Mutating a minibinder against a phage IraD/Gp25-like protein

The target is an IraD/Gp25-like domain-containing protein from unclassified Caudoviricetes, possibly one domain of a longer chain: MAQNIYNRQHMLEDMEAMGQTIQNLIIMKKGTYPNTPNLGVGIEDYLFEILDNETISDITSNINNQISQYIVSSSVNIDVKVIQLKNSNANLNSLKIDVTLSDTIDISNVQSFSYVFAANMLTRKMVTKLVLS

The starting design is an 80-residue minibinder: SISFSKKIILLTLKLMDIMNNFYIEDAAESGGDDDDDDWDDDDDKVVYISFEKQHKLFKKNYKPTKKKLKKRLKELEKAQ

The two are predicted to dock like this:
Amino acid sequence: MAQNIYNRQHMLEDMEAMGQTIQNLIIMKKGTYPNTPNLGVGIEDYLFEILDNETISDITSNINNQISQYIVSSSVNIDVKVIQLKNSNANLNSLKIDVTLSDTIDISNVQSFSYVFAANMLTRKMVTKLVLS
Amino acid sequence: SISFSKKIILLTLKLMDIMNNFYIEDAAESGGDDDDDDWDDDDDKVVYISFEKQHKLFKKNYKPTKKKLKKRLKELEKAQ
């Protein structure tokens, strides 16, 4: 009982922090700090483009490059999937990004994060949310 | 598992340290009042927030989050 509650409670807190940290990595634009000029995905640069297959592939590659450069681990696998969302509001351009962390030794230990990043094409405002699974 | 939780905490701390230059500079400047108090009132709904607000929340919470994660790491080490 105590260990089960402990693991579930701590997983949520630990995963929320990791999820939010990755969320900020995706939002952060390259070149913001001269000492680490490559840090950041800069998702806003894509959200006002046509989200065709080539753009989705470029976003996926950028995220994978950021992860491999800055979240280097031999003990955790990180998998990224980028999906264009069809939205009932035609003024929104939306992406869902699924990030899955798994233990390299015990592959049954997994944690996923889902992010939504959306831009309003009329107002130019951008919003996001994090969904823990 | 305790082992997987420790791995996630260590990775999170590492990534936060890489981002440190963005947040320590801004935290010293902005360290004032928090006018973002409406998150506690959104009951069942996950709501969207602006990129700027997400960044502000992460900056505000940077030091407390690192402190919590270090405490969690110690607790998990004791549980082994």
């Amino acid at each position: 009982m105590a260990q089960n509650i402990y693991n579930r409670q701590h997983m949520l807190e630990d995963m929320e922090a990791m999820g939010q940290t990755i969320q900020n990595l995706i939002i952060m634009k390259k070149g913001t700090y001269p000492n680490t000029p490559n840090l950041g995905v800069g998702i806003e640069d894509y959200l006002f483009e046509i989200l065709d297959n080539e753009t989705i592939s470029d976003i996926t590659s950028n995220i994978n490059n950021q992860i491999s450069q800055y979240i280097v681990s031999s003990s955790v696998n990180i998998d990224v999937k980028v999906i264009q969302l069809k939205n009932s509001n035609a003024n929104l351009n939306s992406l869902k990004i699924d990030v899955t962390l798994s233990d390299t030794i015990d592959i049954s230990n997994v944690q996923s994060f889902s992010y939504v990043f959306a831009a309003n094409m009329l107002t130019r405002k951008m919003v996001t949310k994090l969904v823990l699974s | 598992s305790i082992s997987f939780s420790k791995k996630i905490i260590l990775l999170t701390l590492k990534l936060m340290d890489i981002m440190n230059n963005f947040y320590i500079e801004d935290a010293a400047e902005s360290g004032g009042d928090d006018d973002d108090d409406d998150w506690d009132d959104d009951d069942d709904k996950v709501v969207y927030i602006s990129f700027e607000k997400q960044h502000k929340l992460f900056k505000k919470n940077y030091k407390p989050t690192k402190k919590k994660l270090k405490k969690r790491l110690k607790e998990l080490e004791k549980a082994q």

The site combines nonpolar side chains, such as the target's Met18, Ile27, Val76 and Leu101, with acidic ones, such as Asp14 and Asp103. The binder starts with its first helix running from the target's Asp103 past Met18 to Thr21. Its connecting loop reaches the target's Tyr33 and pairs with the strand at Thr128, and its second helix runs from the target's Ile27 toward His10.

All structures and binding outcomes here are computer predictions, not measurements. Each trial mutates the parent sequence, meaning the best design so far, and is compared with it.

Trial 1. What does p.Leu76Phe do near the end of the second helix?

Prediction: The mutation is predicted to be highly damaging. The binder's Leu76 makes no consistent contact with the target, yet with phenylalanine there the model cannot place the binder reliably. The contacts do not explain this, although the larger, rigid ring may be hard to accommodate.

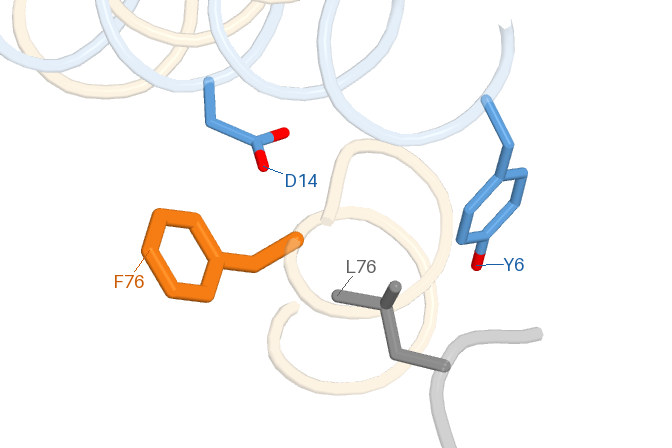
Close-up of p.Leu76Phe overlaid on the parent's pose, near target Tyr6 and Asp14, with the old side chain gray, the new one orange and target residues blue. Throughout, dashed lines are the polar contacts of just the one model drawn; the text follows the consensus of the predictions, so the two can differ.

Trial 2. How does p.Phe58Ser, in the second helix, fare?

Prediction: Predicted binding is much weaker. The binder's Phe58 rests against the target's Thr21 and Asn24, whereas the serine variant has no dependable docking position. A broad ring can cover even polar side chains, and serine is probably too small to replace that surface.

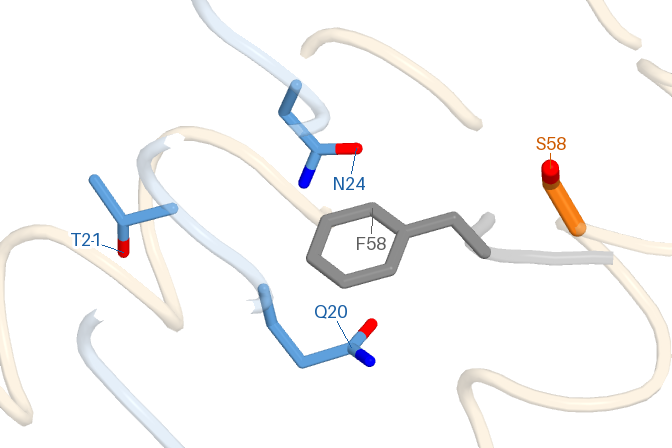
Close-up of p.Phe58Ser with target Gln20, Thr21 and Asn24.

Trial 3. What follows from p.Ile9Val in the first helix?

Prediction: It is predicted to be tolerated, with essentially no change. Both isoleucine and valine lie against the target's Asp14, so the extra carbon of isoleucine appears to add little. Without a gain, the parent sequence keeps Ile9.

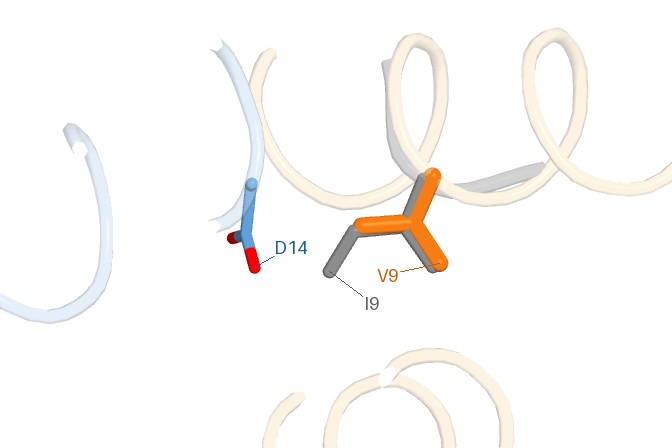
Close-up of p.Ile9Val with target Asp14.

Trial 4. What is the effect of p.Lys7Tyr in the first helix?

Prediction: The variant scores far below the parent sequence. The binder's Lys7 touches the target's Ser75 and Val76 and forms a salt bridge with Asp103. Tyrosine hydrogen-bonds to Ser75 but gives up the other partners. Nearby, the binder's Ser1 loses its hydrogen bond to the target's Asn109, and the binder's Phe4 leaves the target's Leu101. New contacts farther along the helix evidently do not compensate, and the missing positive charge is a likely cause.

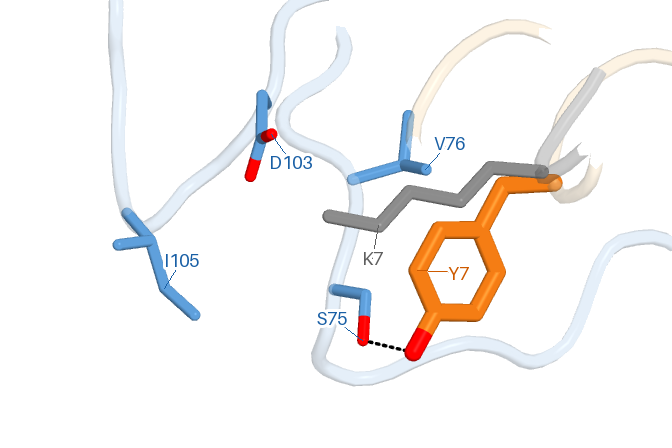
Close-up of p.Lys7Tyr with target Ser75, Val76, Asp103 and Ile105.

Trial 5. How does the second helix respond to p.Thr65Asp?

Prediction: The predicted effect is strongly negative. The binder's Thr65 only grazes the target's Ala17, but with aspartate no convincing complex emerges. So light a contact explains little. One possibility is that the new negative charge sits poorly against a target helix that carries Glu13 and Asp14.

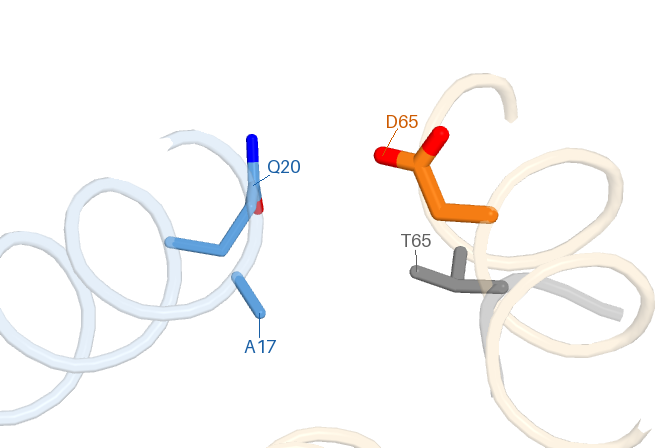
Close-up of p.Thr65Asp with target Ala17 and Gln20.

Trial 6. What comes of p.Lys68Arg in the second helix?

Prediction: This mutation is predicted to be advantageous. The binder's Lys68 has no lasting partner, while arginine reaches the target's Met11 and Glu13. Both are positive, so the longer reach and broad, flat tip of arginine probably suit this acidic patch better. Elsewhere, the binder's Trp39 gains contact with the target's Leu92 and Ala118, and the binder's Leu11 with the target's Ile71. Arg68 is carried forward into a new parent sequence.

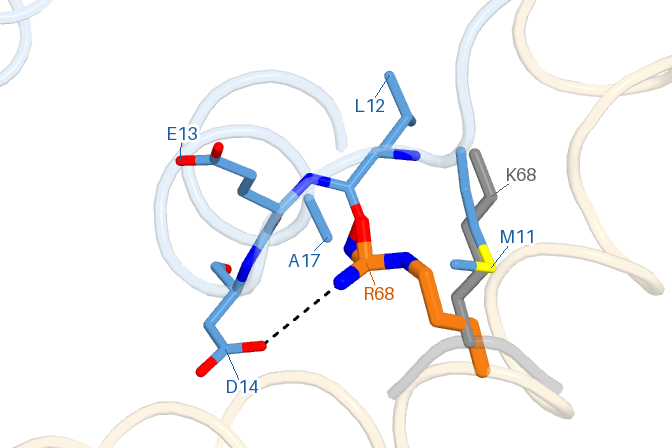
Close-up of p.Lys68Arg with target Met11, Leu12, Glu13, Asp14 and Ala17.

Trial 7. What happens when p.Phe22Ile and p.Ser50Tyr in the loop join p.His55Asn in the second helix?

Prediction: The result is a much poorer predicted binder, and its placement is uncertain. In the parent sequence, Phe22 lies against the target's Met28, Thr32 and Tyr33, with a backbone hydrogen bond to Tyr33. The binder's Ser50 only brushes the target's Met126 and Val127, as its His55 does the target's Asn24. Losing the ring at 22 or adding bulk at 50 could matter, but the mutations cannot be separated.

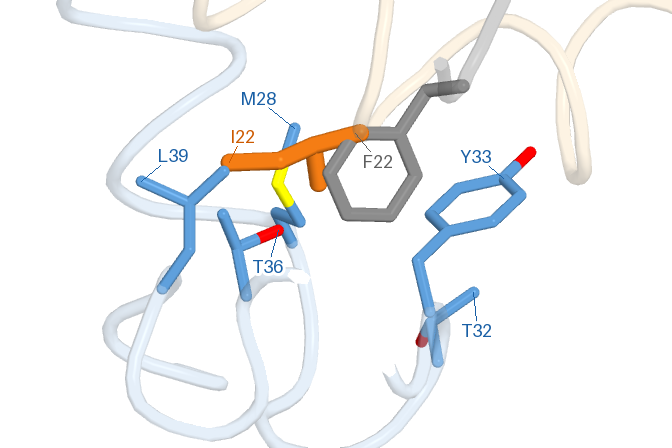
Close-up of p.Phe22Ile overlaid on the parent's pose, with target Met28, Thr32, Tyr33, Thr36 and Leu39.

Trial 8. How do p.Met16Tyr in the first helix and p.Arg68Glu and p.Leu69Lys in the second act together?

Prediction: Together they are predicted to be severely damaging. In the parent sequence, Met16 meets the target's Thr21, Arg68 its Met11 and Glu13, and Leu69 its Ala17. The variant yields no trustworthy pose. Glutamate beside the target's Glu13 could be repelled, but the added ring at 16 and the charge replacing leucine at 69 are also plausible causes.

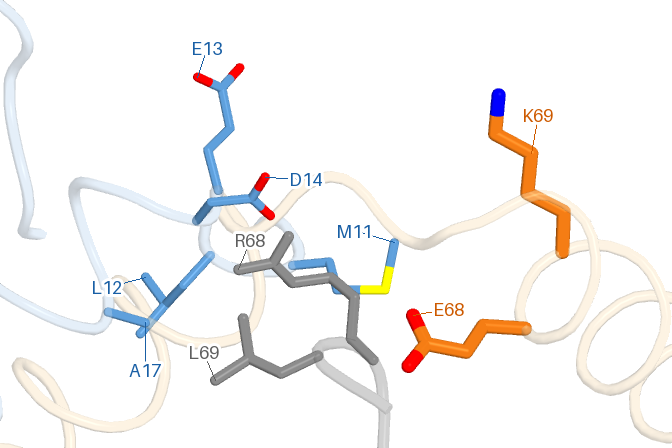
Close-up of p.Arg68Glu and p.Leu69Lys overlaid on the parent's pose, with target Met11, Leu12, Glu13, Asp14 and Ala17.

Trial 9. What about p.Met16Glu in the first helix with p.Asn21Ser and p.Ser50Phe in the loop?

Prediction: Predicted binding is far weaker. The binder's Glu16 hydrogen-bonds to the target's Thr21, where methionine supplied nonpolar contact. Its Ser21 loses both the packing and the backbone hydrogen bond that asparagine had with the target's Tyr33, and its Phe50 scarcely reaches the target's Met126. The binder's Ile18 also leaves the target's Leu39, and its Trp39 leaves Leu92 and Ala118. The new hydrogen bond apparently cannot offset these losses, though no single mutation can be blamed.

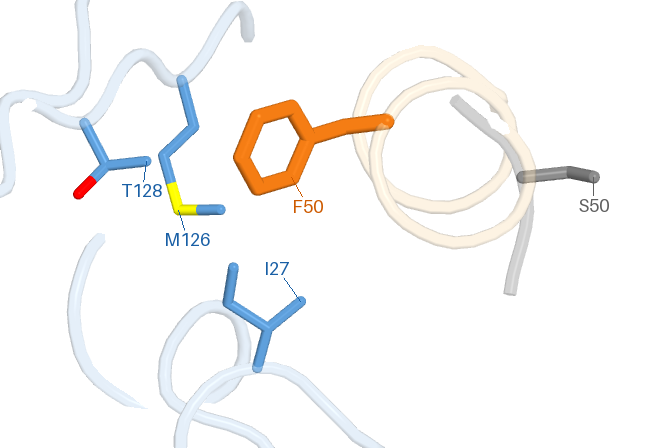
Close-up of p.Ser50Phe, with the parent overlaid on the variant's pose, beside target Ile27, Met126 and Thr128.

Trial 10. What does p.Met19Arg do at the end of the first helix?

Prediction: It scores far below the parent sequence. The binder's Met19 nestles against the target's Thr21 and Asn24, and with arginine the model finds no reliable fit. These partners are uncharged, so arginine would probably be partly buried without an opposite charge to balance it.

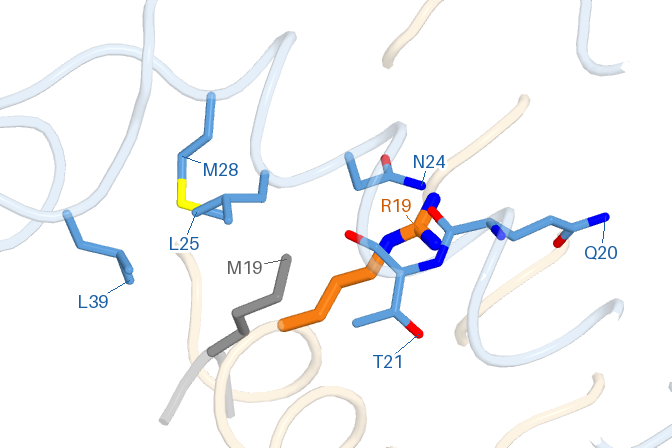
Close-up of p.Met19Arg overlaid on the parent's pose, with target Gln20, Thr21, Asn24, Leu25, Met28 and Leu39.

Trial 11. How does p.Val47Leu, in the loop, turn out?

Prediction: The predicted effect is negative. The binder's Val47 lightly touches the target's Thr128 and Lys129. Leucine makes a backbone hydrogen bond with the target's Leu130, which the binder's Ile49 now also contacts. However, the binder's Phe51 loses its backbone bond to the target's Met126, and its Val46 leaves the target's Val131. The strand pairing seems to tighten at one end at the expense of the other.

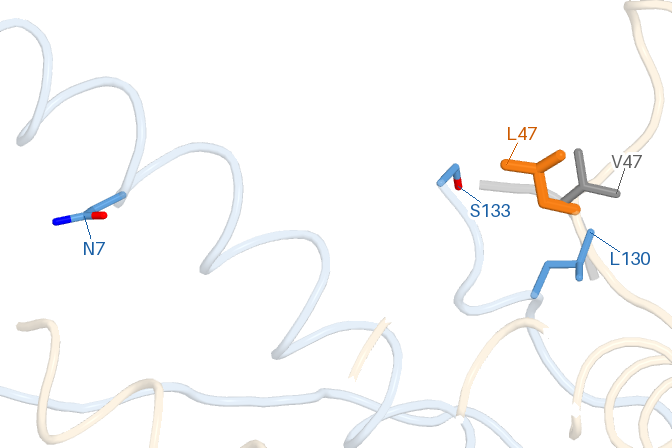
Close-up of p.Val47Leu with target Asn7, Leu130 and Ser133.

Trial 12. What does p.Lys14Trp bring to the first helix?

Prediction: The variant scores about level with the parent sequence. The binder's Lys14 hydrogen-bonds to the backbone of the target's Val72, while tryptophan only skims Tyr70 and Val72. Contacts with the target's Met15, Met18 and Val131 also lapse elsewhere. The hydrogen bond thus looks dispensable, but the ring offers no gain and is not kept.

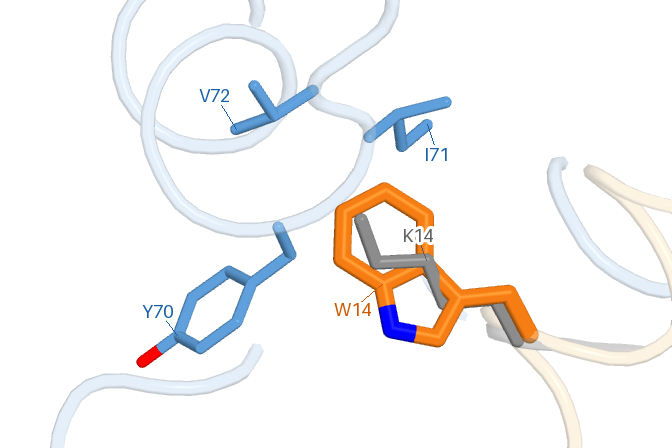
Close-up of p.Lys14Trp with target Tyr70, Ile71 and Val72.

Trial 13. What results from p.Lys7Arg in the first helix, p.Ile49Val in the loop and p.Gln54Met in the second helix?

Prediction: This combination is a poorer predicted binder. The binder's Arg7 keeps the salt bridge with the target's Asp103 and bonds to the backbone of Ser75, but loses Val76. Its Val49 preserves backbone pairing with the target's Thr128. Its Met54 still touches the target's Gln23, Ile27 and Thr128, without glutamine's hydrogen bond to Gln23. Elsewhere, the binder's Arg72 gains a hydrogen bond to the target's His10, while contacts with the target's Met15, Met18 and Val131 disappear. Those same losses are tolerated in trial 12, so the changes at 7 or 54 are likelier causes, though neither is isolated.

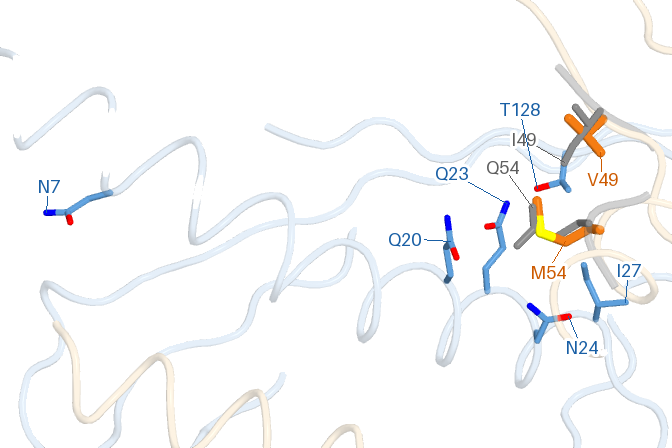
Close-up of p.Gln54Met and p.Ile49Val with target Asn7, Gln20, Gln23, Asn24, Ile27 and Thr128.

Trial 14. How do p.Phe22Tyr and p.Val46Asn in the loop fare with p.Ala79Leu in the second helix?

Prediction: Predicted binding is stronger. The local contacts hardly explain it. The binder's Tyr22 only grazes the target's Thr32 and Tyr33, and its Asn46 gives up valine's contacts with the target's Lys129 and Val131. Its Leu79 just reaches the target's Ile5 and Tyr6, where alanine had no regular partner. Elsewhere, the binder's Ser5, Ile8 and Leu69 gain the target's Tyr6, Gln111 and Asp14, respectively, although its Phe4 leaves the target's Met15. A small resettling of the helices may be responsible. All three mutations enter the parent sequence, with none individually credited.

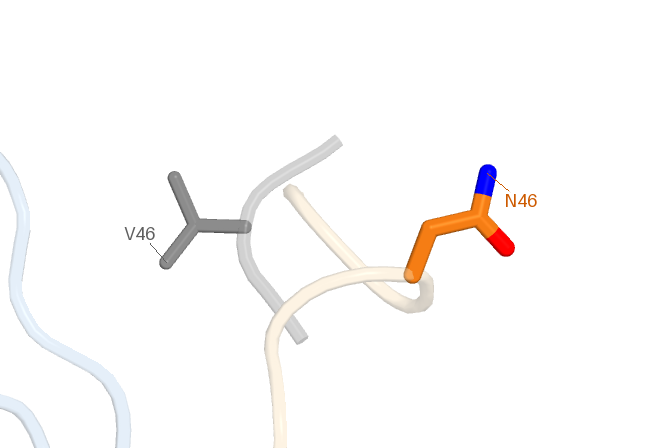
Close-up of p.Val46Asn, with the parent overlaid on the variant's pose and no target residue near enough to draw.

Trial 15. What follows from p.Phe4Leu and p.Met16Gly in the first helix with p.Leu69Ile in the second?

Prediction: The set is predicted to be very damaging, and the binding position becomes unclear. The binder's Phe4 fills a pocket that includes the target's Val76, Leu101, Val110 and Gln111, which leucine may fill less well. Glycine removes the side chain touching the target's Thr21 and tends to loosen helices. Isoleucine reshapes the contact with the target's Asp14 and Ala17. Any of these could contribute.

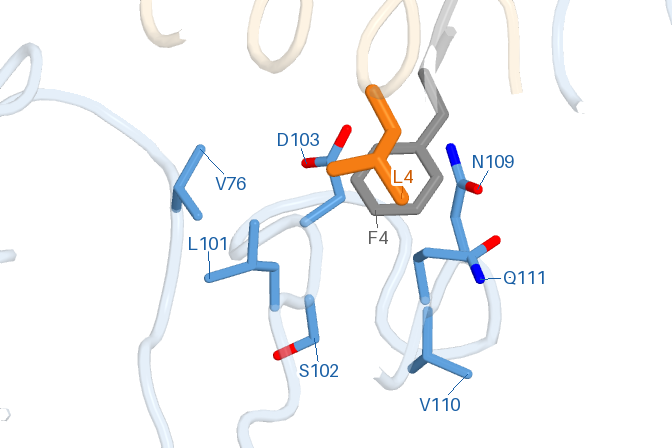
Close-up of p.Phe4Leu with target Val76, Leu101, Ser102, Asp103, Asn109, Val110 and Gln111.

Trial 16. What is the effect of p.Thr12Lys in the first helix?

Prediction: Predicted binding weakens greatly. The binder's Thr12 sits against the target's Ala17 and Met18, and the lysine variant cannot be docked with confidence. This nonpolar spot probably has little room for a long, charged side chain.

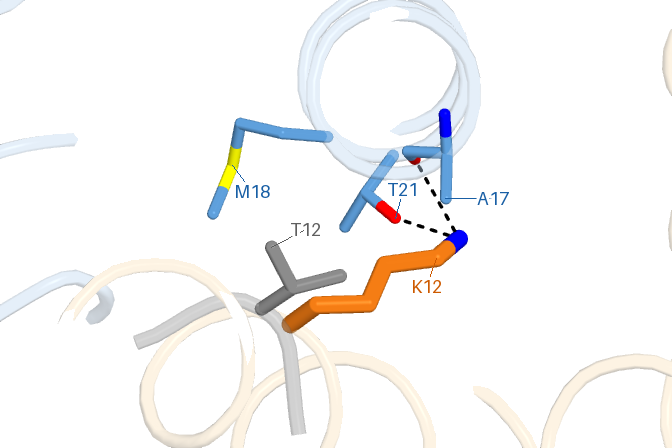
Close-up of p.Thr12Lys with target Ala17, Met18 and Thr21.

Trial 17. How does p.Met16Phe fare in the first helix?

Prediction: It scores far below the parent sequence. The binder's Met16 contacts the target's Thr21, but phenylalanine leaves the complex poorly defined. Since this mutation stands alone, being nonpolar is evidently not enough here. Methionine's slim, flexible shape may be what fits, consistent with the tyrosine, glutamate and glycine variants, although those carry other mutations too.

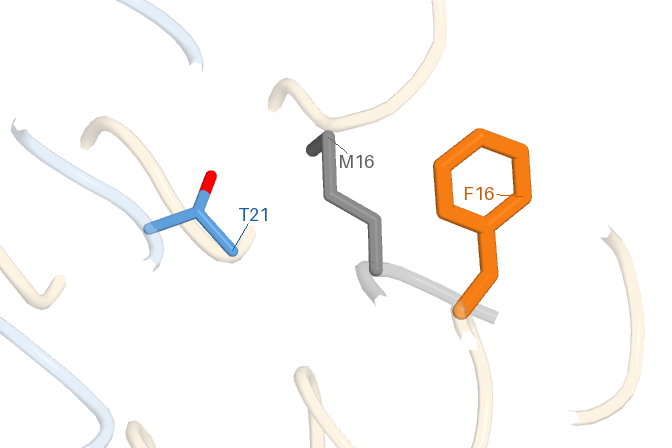
Close-up of p.Met16Phe overlaid on the parent's pose, with target Thr21.

The best design comes from trial 14 and carries p.Phe22Tyr, p.Val46Asn, p.Lys68Arg and p.Ala79Leu. It is a far better predicted binder than the starting design, with a confidently modelled interface: SISFSKKIILLTLKLMDIMNNYYIEDAAESGGDDDDDDWDDDDDKNVYISFEKQHKLFKKNYKPTKKRLKKRLKELEKLQ

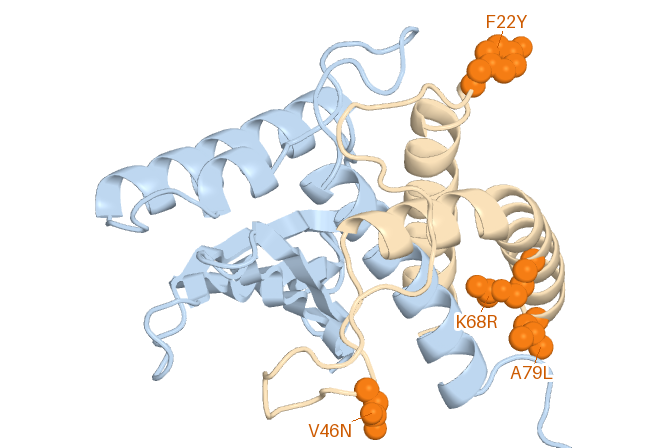
The whole final complex, with the target pale blue, the binder pale orange and side chains that differ from the start as orange spheres.

For this target, the predictions favor a largely nonpolar first helix with positive charge placed beside acidic residues. The binder's Phe4 occupies the pocket around the target's Leu101, while its Ile8, Leu11 and Leu15 cover the surface around the target's Met18 and Ile71. Compact threonine suits binder position 12, and flexible methionine suits 16 and 19. The binder's Lys7 pairs with the target's Asp103. Its Arg68 and Arg72 form salt bridges in the target's Glu13 and Asp14 patch.

The modelled interface also rests on the binder's aromatic rings: Phe58 against the target's Thr21 and Asn24, Phe51 among its Ile27, Leu47 and Phe117, and Trp39 and Tyr48 on its strands. Of these, only Phe58 is tested by mutation. Backbone bonds from binder positions 49 and 51 to the target's Thr128 and Met126 appear worth preserving, whereas binder positions 9 and 14 allow some variation.

In the binder, the predictions argue against long, charged side chains at 12 and 19, aspartate at 65, serine at 58, leucine at 47, and the aromatic replacements tried at 7, 16 and 76.